Antibody Fv design against an ASCH domain-containing protein

The target was an ASCH domain-containing protein from Bacillota.

Target sequence: MSELLTNELLALVLSGKKRATASSLLAFEAEGARLPEVGDYSIVTDWAGTPCCIIRTTAVTVLPFCEMTYGICSREGEDETLESWQRGHRRFFTEEGAELGYEFAEDMPIVFEEFEVVYRK

Starting Fv, numbered sequentially along its heavy (H:) and light (L:) chains: VH: EVQLVESGGGLVQPGGSLRLSCAASGFTFDESVMNWVRQAPGKGLEWVSYISLDGDQIYYADSVKGRFTISRDNAKNSLYLQMNSLRAEDTAVYYCAREYVDIEDLEIIPMIDYWGQGTLVTVSS VL: DIVMTQSPLSLPVTPGEPASISCRSSQSVVDRSGQTLLDWYLQKPGQSPQLLIYLASNRFSGVPDRFSGSGSGTDFTLKISRVEAEDVGVYYCMQGRLPSTFGQGTRLEIK

Folding the sequences together gives this model.
């Protein structure tokens, strides 16, 4: 992930346009990580690792990649169409899978986490 | 100094309505989550409702869902609770409470740190 | 909703003696970032609640050193090393997930 992309995503969060993030359930399993839960807090940083805001998880939904709709994925604020979202996320999950030891599949489970900003620096 | 001042409580018959207000000062209001918490006479604390910084994420206790409406006006530093279809069990002191979230030494510090003095709502025939 | 259970519900104490209040949650109150979302409040007679302890063990500003909190996961304890007359009131634990929930309260009295 580049510095430019990281800072663009941060700006979307700070403006309130980005209210969700999509992750691979297989990545959580590969890393032994706990799934997000409602009421969790997270620090959002810029490229340099500097804290810029805090978010609080408000909903967590698990659904297959192929069942994503624009009504859901638009909450990420990153894409204007479902096709754009799918193209970017197929690429991202394929690259992540190569690093972590899972393969992208159209039916792979997506962890869709919704959040709100509760602190801005 | 952080101040939260509730108003609008009173005596009302079952089925009636009241609107509570909370005037906030001494902090940046639109940077704090706000809560209503109530306490029936002689009883413990019960969370009632939560509203996000900009007012677009709202939560209610099941006991009040559909009857109460939380809102905020960030330009006026004010929090509101519209209470409709009131029941005897809604009798309580209602507190306005600030929820502050901060970062200290890279640690997230969320807390409900300041409470108003409360306003009494009595629902009785 | 996470149920918070306090023990004891009534706690008479001789001035100068220690006091201990227990709080148990029905499920973990530790969030993804490792924060233990457990707070303690004191409500003195005729007053609104005031924050004593946040994140299980941190004293809020102005809270005397005789108050301390400990615990992890689902089991938490508030201790007062030497109870003073001003400590009279009802103590509540609260978990900070959504929605927040409170214990039943522990009434501390001087005997």
């Amino acid at each position: 992930m580049s510095e430019l992309l990281t800072n663009e995503l941060l700006a979307l969060v700070l403006s309130g346009k980005k209210r969700a993030t999509a992750s691979s359930l297989l990545a959580f399993e590969a890393e032994g990580a706990r799934l997000p839960e409602v009421g969790d807090y997270s620090i959002v940083t810029d490229w340099a690792g500097t804290p810029c805001c805090i978010i609080r998880t408000t909903a967590v939904t698990v659904l297959p990649f192929c069942e994503m709709t624009y009504g859901i994925c638009s909450r990420e604020g990153e894409d204007e169409t479902l096709e754009s979202w799918q193209r970017g996320h197929r690429r991202f999950f394929t690259e992540e899978g190569a690093e972590l030891g899972y393969e992208f599949a159209e039916d792979m489970p997506i962890v869709f986490e919704e959040f709100e900003v509760v602190y801005r620096k | 100094e952080v101040q939260l001042v509730e108003s609008g409580g009173g005596l009302v018959q079952p089925g009636g309505s009241l609107r509570l207000s909370c005037a906030a000062s001494g902090f940046t209001f639109d940077e704090s989550v706000m809560n209503w918490v109530r306490q029936a006479p002689g009883k413990g604390l019960e969370w009632v409702s939560y509203i996000s910084l900009d007012g677009d994420q709202i939560y209610y206790a099941d006991s009040v869902k559909g009857r109460f409406t939380i809102s905020r006006d960030n330009a006026k530093n004010s929090l509101y609770l519209q209470m409709n279809s009131l029941r005897a069990e809604d009798t309580a002191v209602y507190y306005c409470a600030r929820e502050y979230v901060d970062i200290e030494d890279l640690e997230i510090i969320p807390m409900i740190d300041y409470w108003g003095q409360g306003t009494l709502v009595t629902v009785s025939s | 909703d996470i149920v918070m259970t306090q023990s004891p519900l009534s706690l008479p104490v001789t001035p100068g003696e220690p006091a201990s209040i227990s709080c148990r949650s029905s499920q973990s109150v530790v969030d993804r970032s490792g924060q233990t979302l457990l707070d303690w409040y004191l409500q003195k007679p005729g007053q609104s609640p005031q924050l004593l302890i946040y994140l299980a063990s941190n004293r809020f500003s102005g809270v005397p050193d005789r108050f301390s909190g400990s615990g992890s996961g689902t089991d938490f304890t508030l201790k007062i090393s030497r109870v003073e007359a001003e400590d009279v009131g009802v103590y509540y634990c609260m978990q900070g997930r959504l929605p927040s929930t409170f214990g039943q309260g522990t009434r501390l009295e001087i005997k």

All structures and binding changes described here were computed, not measured.

Mutant 1. The edits were I to F at position H:103 and S to R at position L:33. H:I103 had rested against I43, I54 and Y119 of the target, whose residues carry no prefix, and L:S33 had hydrogen-bonded to the Y41 backbone. Predicted engagement of the target fell sharply. The complex could not be modelled reliably, so no contacts explained the loss, although both larger side chains may have been hard to accommodate. The starting design remained the incumbent.

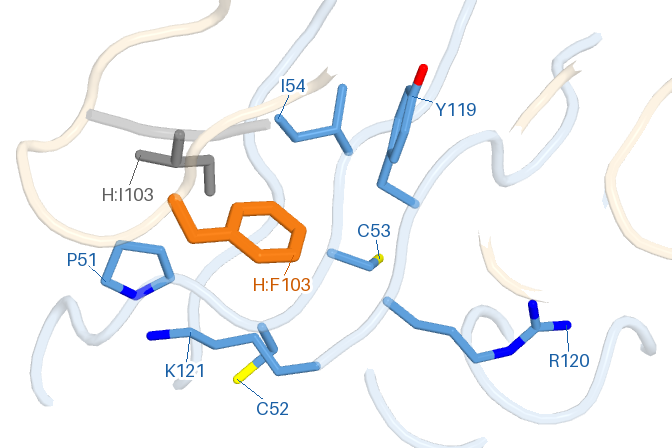
I to F at position H:103, with the old side chain in gray, the new one in orange and target residues including P51, I54 and Y119 in blue. Here and below, any dashes link polar atoms that lie close in one sampled model; only those that persist from model to model count as bonds in the text.

Mutant 2. The edit was G to L at position L:96, whose backbone had hydrogen-bonded to R56. This mutant was predicted to associate less readily than the incumbent and was dropped. The backbone bond survived, while H:Q57 gained contact with T58 and H:Y50 stopped packing against E116. These shifts offered no clear explanation.

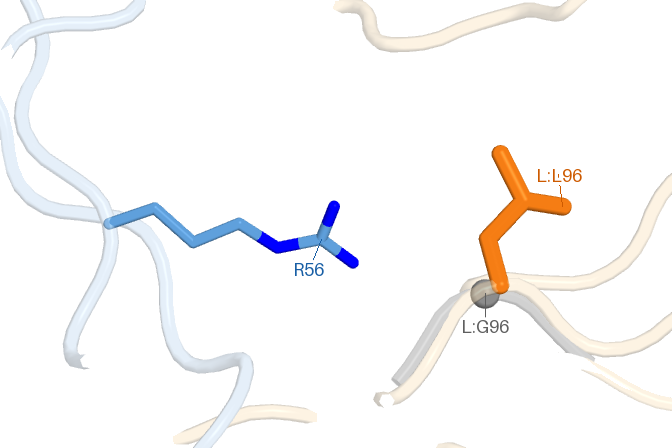
G to L at position L:96, shown with target residue R56.

Mutant 3. The edit was P to V at position H:110 in CDR-H3, where proline had lain against Y41. The binder's modelled hold on the target was stronger, and this mutant became the incumbent. Valine still met Y41. H:D102 gained packing against Y119, while H:L53 lost V117 and H:V101 lost Y41. Removing proline's backbone constraint may have let the loop settle more favorably.

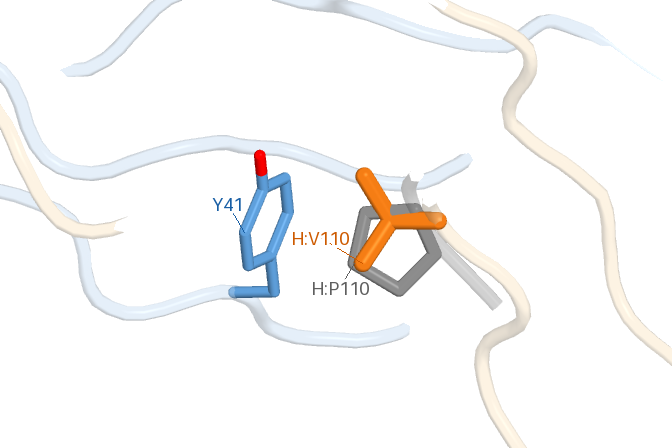
P to V at position H:110, shown with target residue Y41.

Mutant 4. The edits were Q to T at position H:57 and L to N at position L:98. H:Q57 had touched E116, and L:L98 had touched V38 and R56. Predicted binding was about level with the incumbent, which was retained. Threonine kept the E116 contact, while asparagine kept V38 but not R56. Leucine's contact with R56 therefore seemed dispensable, unless the edits offset each other.

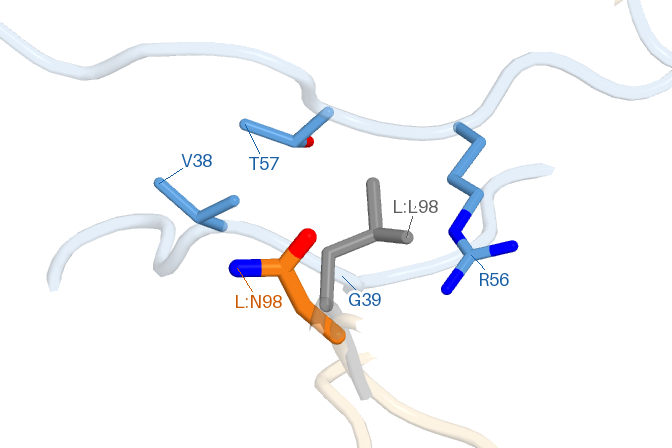
L to N at position L:98, shown with target residues V38, G39, R56 and T57.

Mutant 5. The edits were V to I at position H:33, I to M at position H:108 and R to H at position L:97. H:V33 had touched V118, and H:I108 had covered Y41, S42, I43 and I54. L:R97 had formed salt bridges with E37 and D40 and a hydrogen bond to the V38 backbone, while lying near the similarly charged R34. The predicted effect was much weaker binding, and the incumbent stood. H:I33 kept V118, H:M108 lost S42, and L:H97 made only a hydrogen bond to D40. Elsewhere, contacts formed with E116 and T58, but the losses included a salt bridge from H:D54 to R120. Histidine, being shorter and mostly neutral, was plausibly a poor substitute beside the acidic residues, though its effect was not isolated.

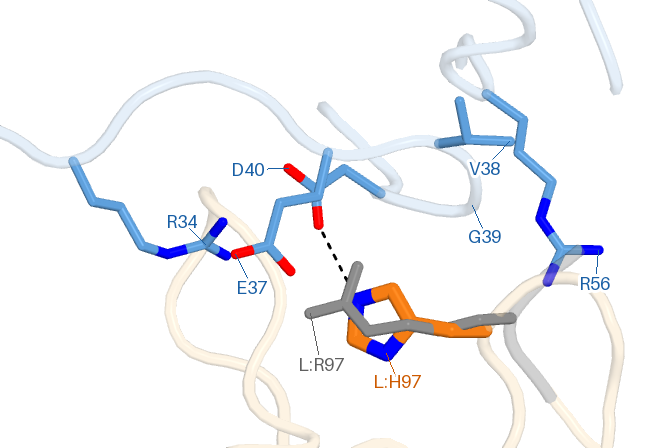
R to H at position L:97, shown with target residues including R34, E37, V38 and D40.

Mutant 6. The edits were D to N at position H:102 and E to D at position H:107. H:D102 had packed against and hydrogen-bonded to Y119, while H:E107 had only grazed I43. Computed engagement persisted essentially unchanged, and neither edit was kept. Asparagine preserved the Y119 interactions, and H:D107 had no lasting contact. An amide can hydrogen-bond to tyrosine as a carboxylate can, so the charge at H:102 was probably unnecessary.

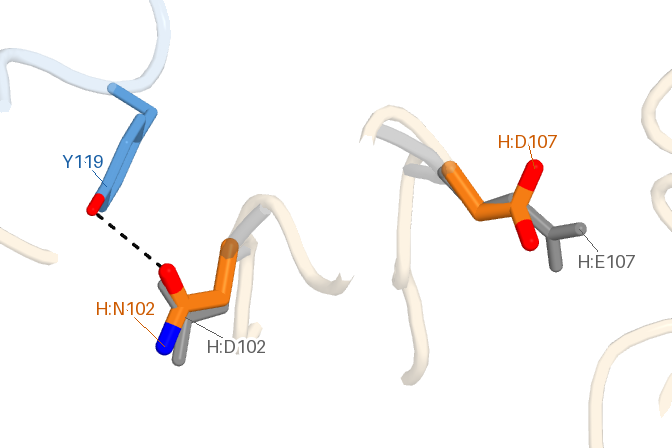
D to N at position H:102 and E to D at position H:107, shown with target residue Y119.

Mutant 7. The edits were Y to R at position H:50 and R to H at position L:32. H:Y50 had packed against and hydrogen-bonded to R56 and E116. L:R32 had touched P36 and D40, made a backbone hydrogen bond with D40, bonded to S42 and T57, and formed a salt bridge with E113. The mutant was expected to associate less readily than the incumbent and was set aside. H:R50 paired with E116 but brought positive charge close to R56. L:H32 kept D40 and gained R34, but lost P36, S42, T57 and E113. Either charge repulsion or the loss of the light-chain arginine's reach could have been responsible.

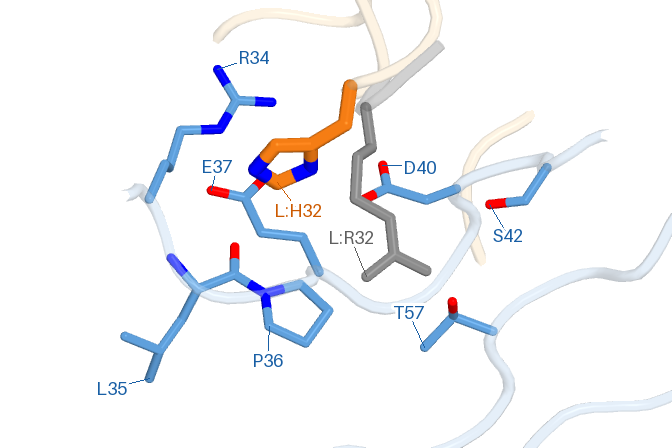
R to H at position L:32, shown with target residues including R34, P36, D40, S42 and T57.

Mutant 8. The edits were L to Y at position H:106 and G to F at position L:96. H:L106 had leaned on P51, and the L:G96 backbone had bonded to R56. The predicted hold on the target was stronger, and both edits entered the incumbent. The new residues kept the same contacts, leaving the gain unexplained. Aromatic rings often stack well on proline, which may have favored tyrosine, but neither edit was tested alone. Given mutant 2, bulk alone at L:96 was an unlikely cause.

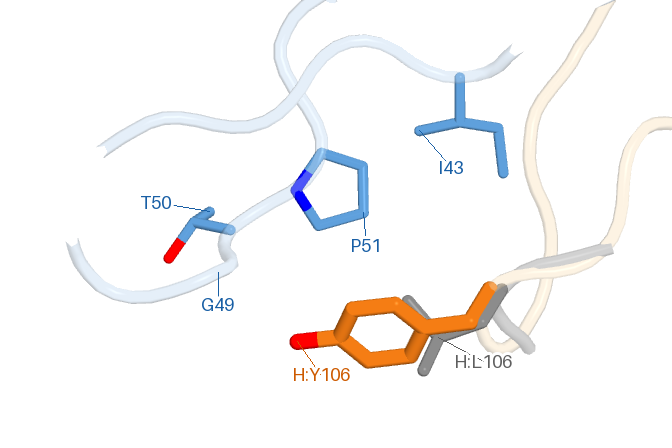
L to Y at position H:106, shown with target residues I43, G49, T50 and P51.

Mutant 9. The edit was V to A at position H:33 in CDR-H1, where valine had sat against V118. Binding was predicted to be looser than the incumbent's, so valine stayed. Alanine made no consistent contact with the target. Its methyl group was probably too short to maintain the hydrophobic pairing.

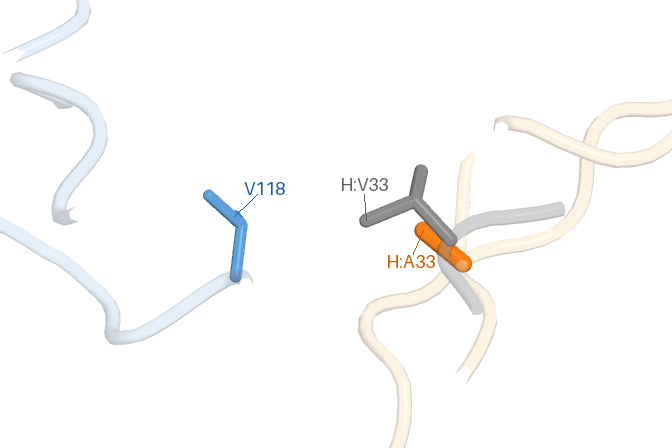
V to A at position H:33, shown with target residue V118.

Mutant 10. The edit was E to K at position H:99 in CDR-H3. Glutamate had hydrogen-bonded to Y41 and formed a salt bridge with R56. What this did to predicted binding was weaken it, and the edit was discarded. Lysine still bonded to Y41 but placed a positive charge beside R56. Trading attraction for repulsion likely outweighed the new contacts from H:Y50 and L:R97 to R56 and from H:Q57 to the F115 backbone.

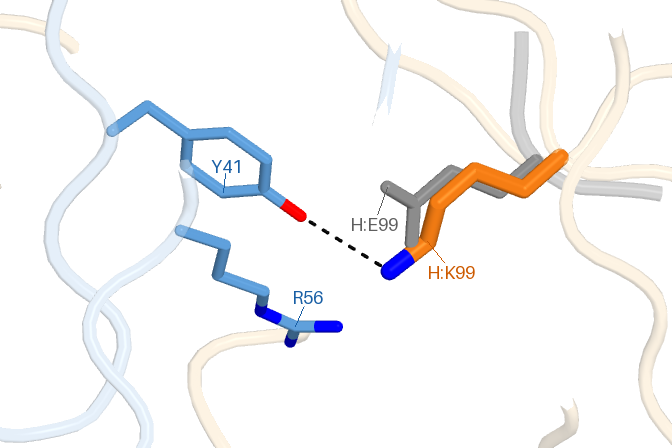
E to K at position H:99, shown with target residues Y41 and R56.

Mutant 11. The edits were Y to F at position H:106 and I to Y at position H:108. H:Y106 had touched P51, and H:I108 had spanned Y41, S42, I43 and I54. Modelled engagement waned, leaving the incumbent in place. H:F106 still met P51, but H:Y108 lost S42 and I43. Hydrogen bonds from L:R32 to D40 and from L:S33 to Y41 also disappeared. This suggested that a broad ring fitted H:108 less well than branched isoleucine, although the missing hydroxyl at H:106 could have contributed.

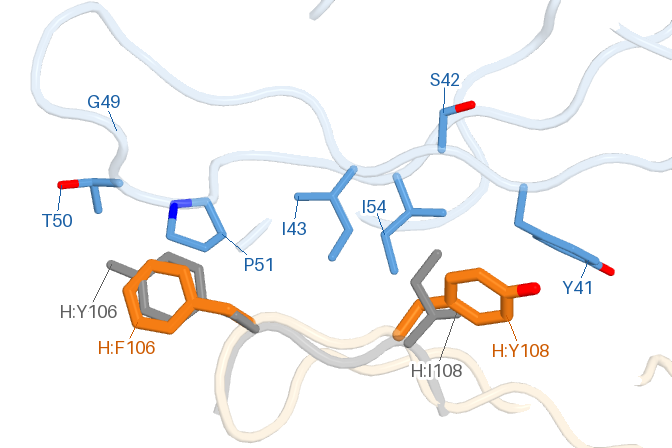
I to Y at position H:108 and Y to F at position H:106, shown with target residues including Y41, I43, P51 and I54.

Mutant 12. The edits were Y to T at position H:106 and L to S at position L:37. The old side chains had rested on P51 and Y41, respectively. The mutant was predicted to associate less readily than the incumbent and was not kept. Threonine merely brushed I43, serine had no stable contact, and light-chain hydrogen bonds to S42, Y41 and V38 were lost. Both smaller, polar residues probably left hydrophobic surface uncovered, but their effects could not be separated.

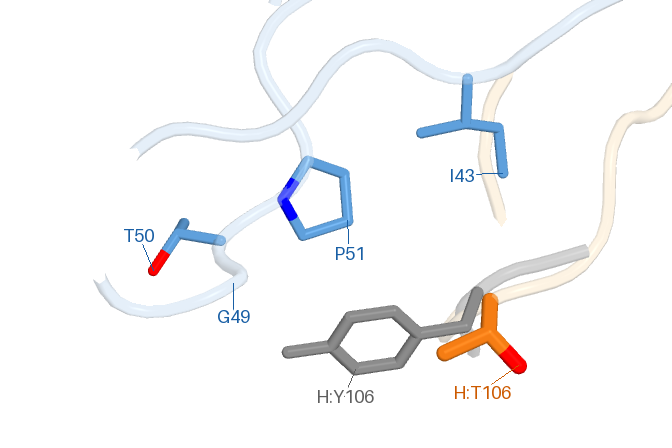
Y to T at position H:106, shown with target residues I43, G49, T50 and P51.

Mutant 13. The edits were Y to W at position H:50, E to D at position H:99 and R to N at position L:97. H:Y50 had bonded to R56 and E116, H:E99 to Y41 and R56, and L:R97 to E37, D40 and the V38 backbone. The computed hold on the target was weaker, and the incumbent remained. H:W50 touched V118 instead, while H:D99 and L:N97 made only glancing contacts. Tryptophan lacks tyrosine's hydroxyl and the other replacements are shorter, so the loss of these polar bonds was the likely collective cause.

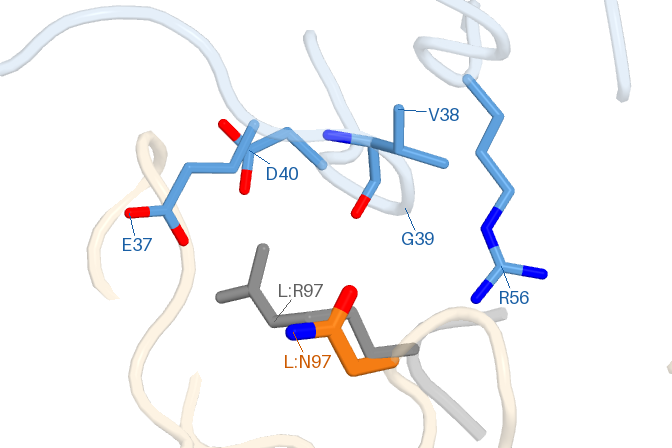
R to N at position L:97, shown with target residues E37, V38, G39, D40 and R56.

Mutant 14. The edits were S to G at position H:52, Q to V at position H:57 and R to Y at position L:97. H:S52 had skimmed E116 and H:Q57 had packed against it. L:R97 had bonded to E37, D40 and the V38 backbone, close to R34. Binding was predicted to be tighter, and this mutant replaced the incumbent. H:G52 remained peripheral, and H:V57 touched T58 as well as E116. L:Y97 hydrogen-bonded to R34 and D40 and lay across V38, G39 and D40. L:R32 gained packing with R34 and L35 but lost its S42 bond, while H:Y50 lost its R56 bond. Added packing and relief of repulsion with R34 may have repaid the lost salt bridges, though no single edit could be credited.

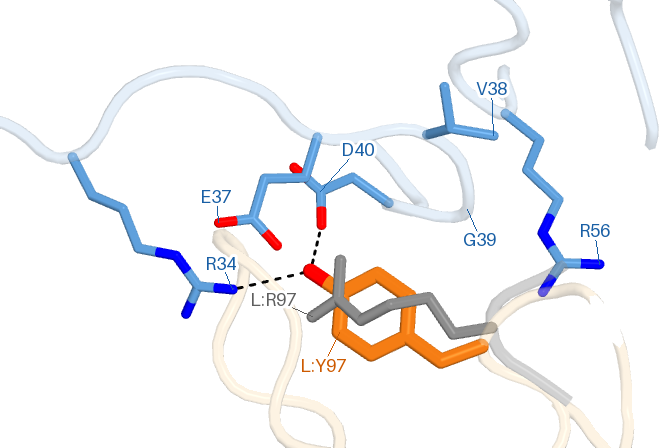
R to Y at position L:97, shown with target residues including R34, V38, G39 and D40.

Mutant 14 was the best design overall and was predicted to bind far better than the start. It carried H:G52, H:V57, H:Y106, H:V110, L:F96 and L:Y97. In its confidently modelled interface, L:F96 also lay against Y41.

Final design: VH: EVQLVESGGGLVQPGGSLRLSCAASGFTFDESVMNWVRQAPGKGLEWVSYIGLDGDVIYYADSVKGRFTISRDNAKNSLYLQMNSLRAEDTAVYYCAREYVDIEDYEIIVMIDYWGQGTLVTVSS VL: DIVMTQSPLSLPVTPGEPASISCRSSQSVVDRSGQTLLDWYLQKPGQSPQLLIYLASNRFSGVPDRFSGSGSGTDFTLKISRVEAEDVGVYYCMQFYLPSTFGQGTRLEIK

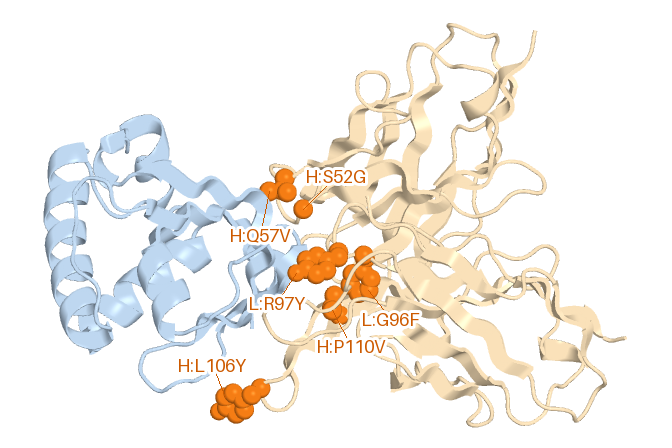
The final complex, with the target in pale blue, the binder in pale orange and side chains that differ from the start as orange spheres.

The predictions favored hydrophobic cover over the target's Y41, I43, P51, I54 and Y119. That cover came from isoleucines at H:103 and H:108, valines at H:101 and H:110, leucine at L:37, and rings at H:106 and L:96, with H:V33 reaching V118 nearby. Around it, they favored polar side chains of suitable length: glutamate at H:99 for R56 and Y41, tyrosine at H:50 for E116, arginine at L:32 for D40 and E113, and tyrosine at L:97 for R34 and D40. H:57, H:102, H:107 and L:98 appeared more tolerant of change.

Single edits argued against lysine at H:99, alanine at H:33, leucine at L:96 and keeping proline at H:110. Combined edits argued, less conclusively, against aromatic rings at H:103 or H:108, arginine at H:50 or L:33, small polar residues at H:106 or L:37, and shorter side chains at H:99, L:32 or L:97 that gave up salt bridges with little in return.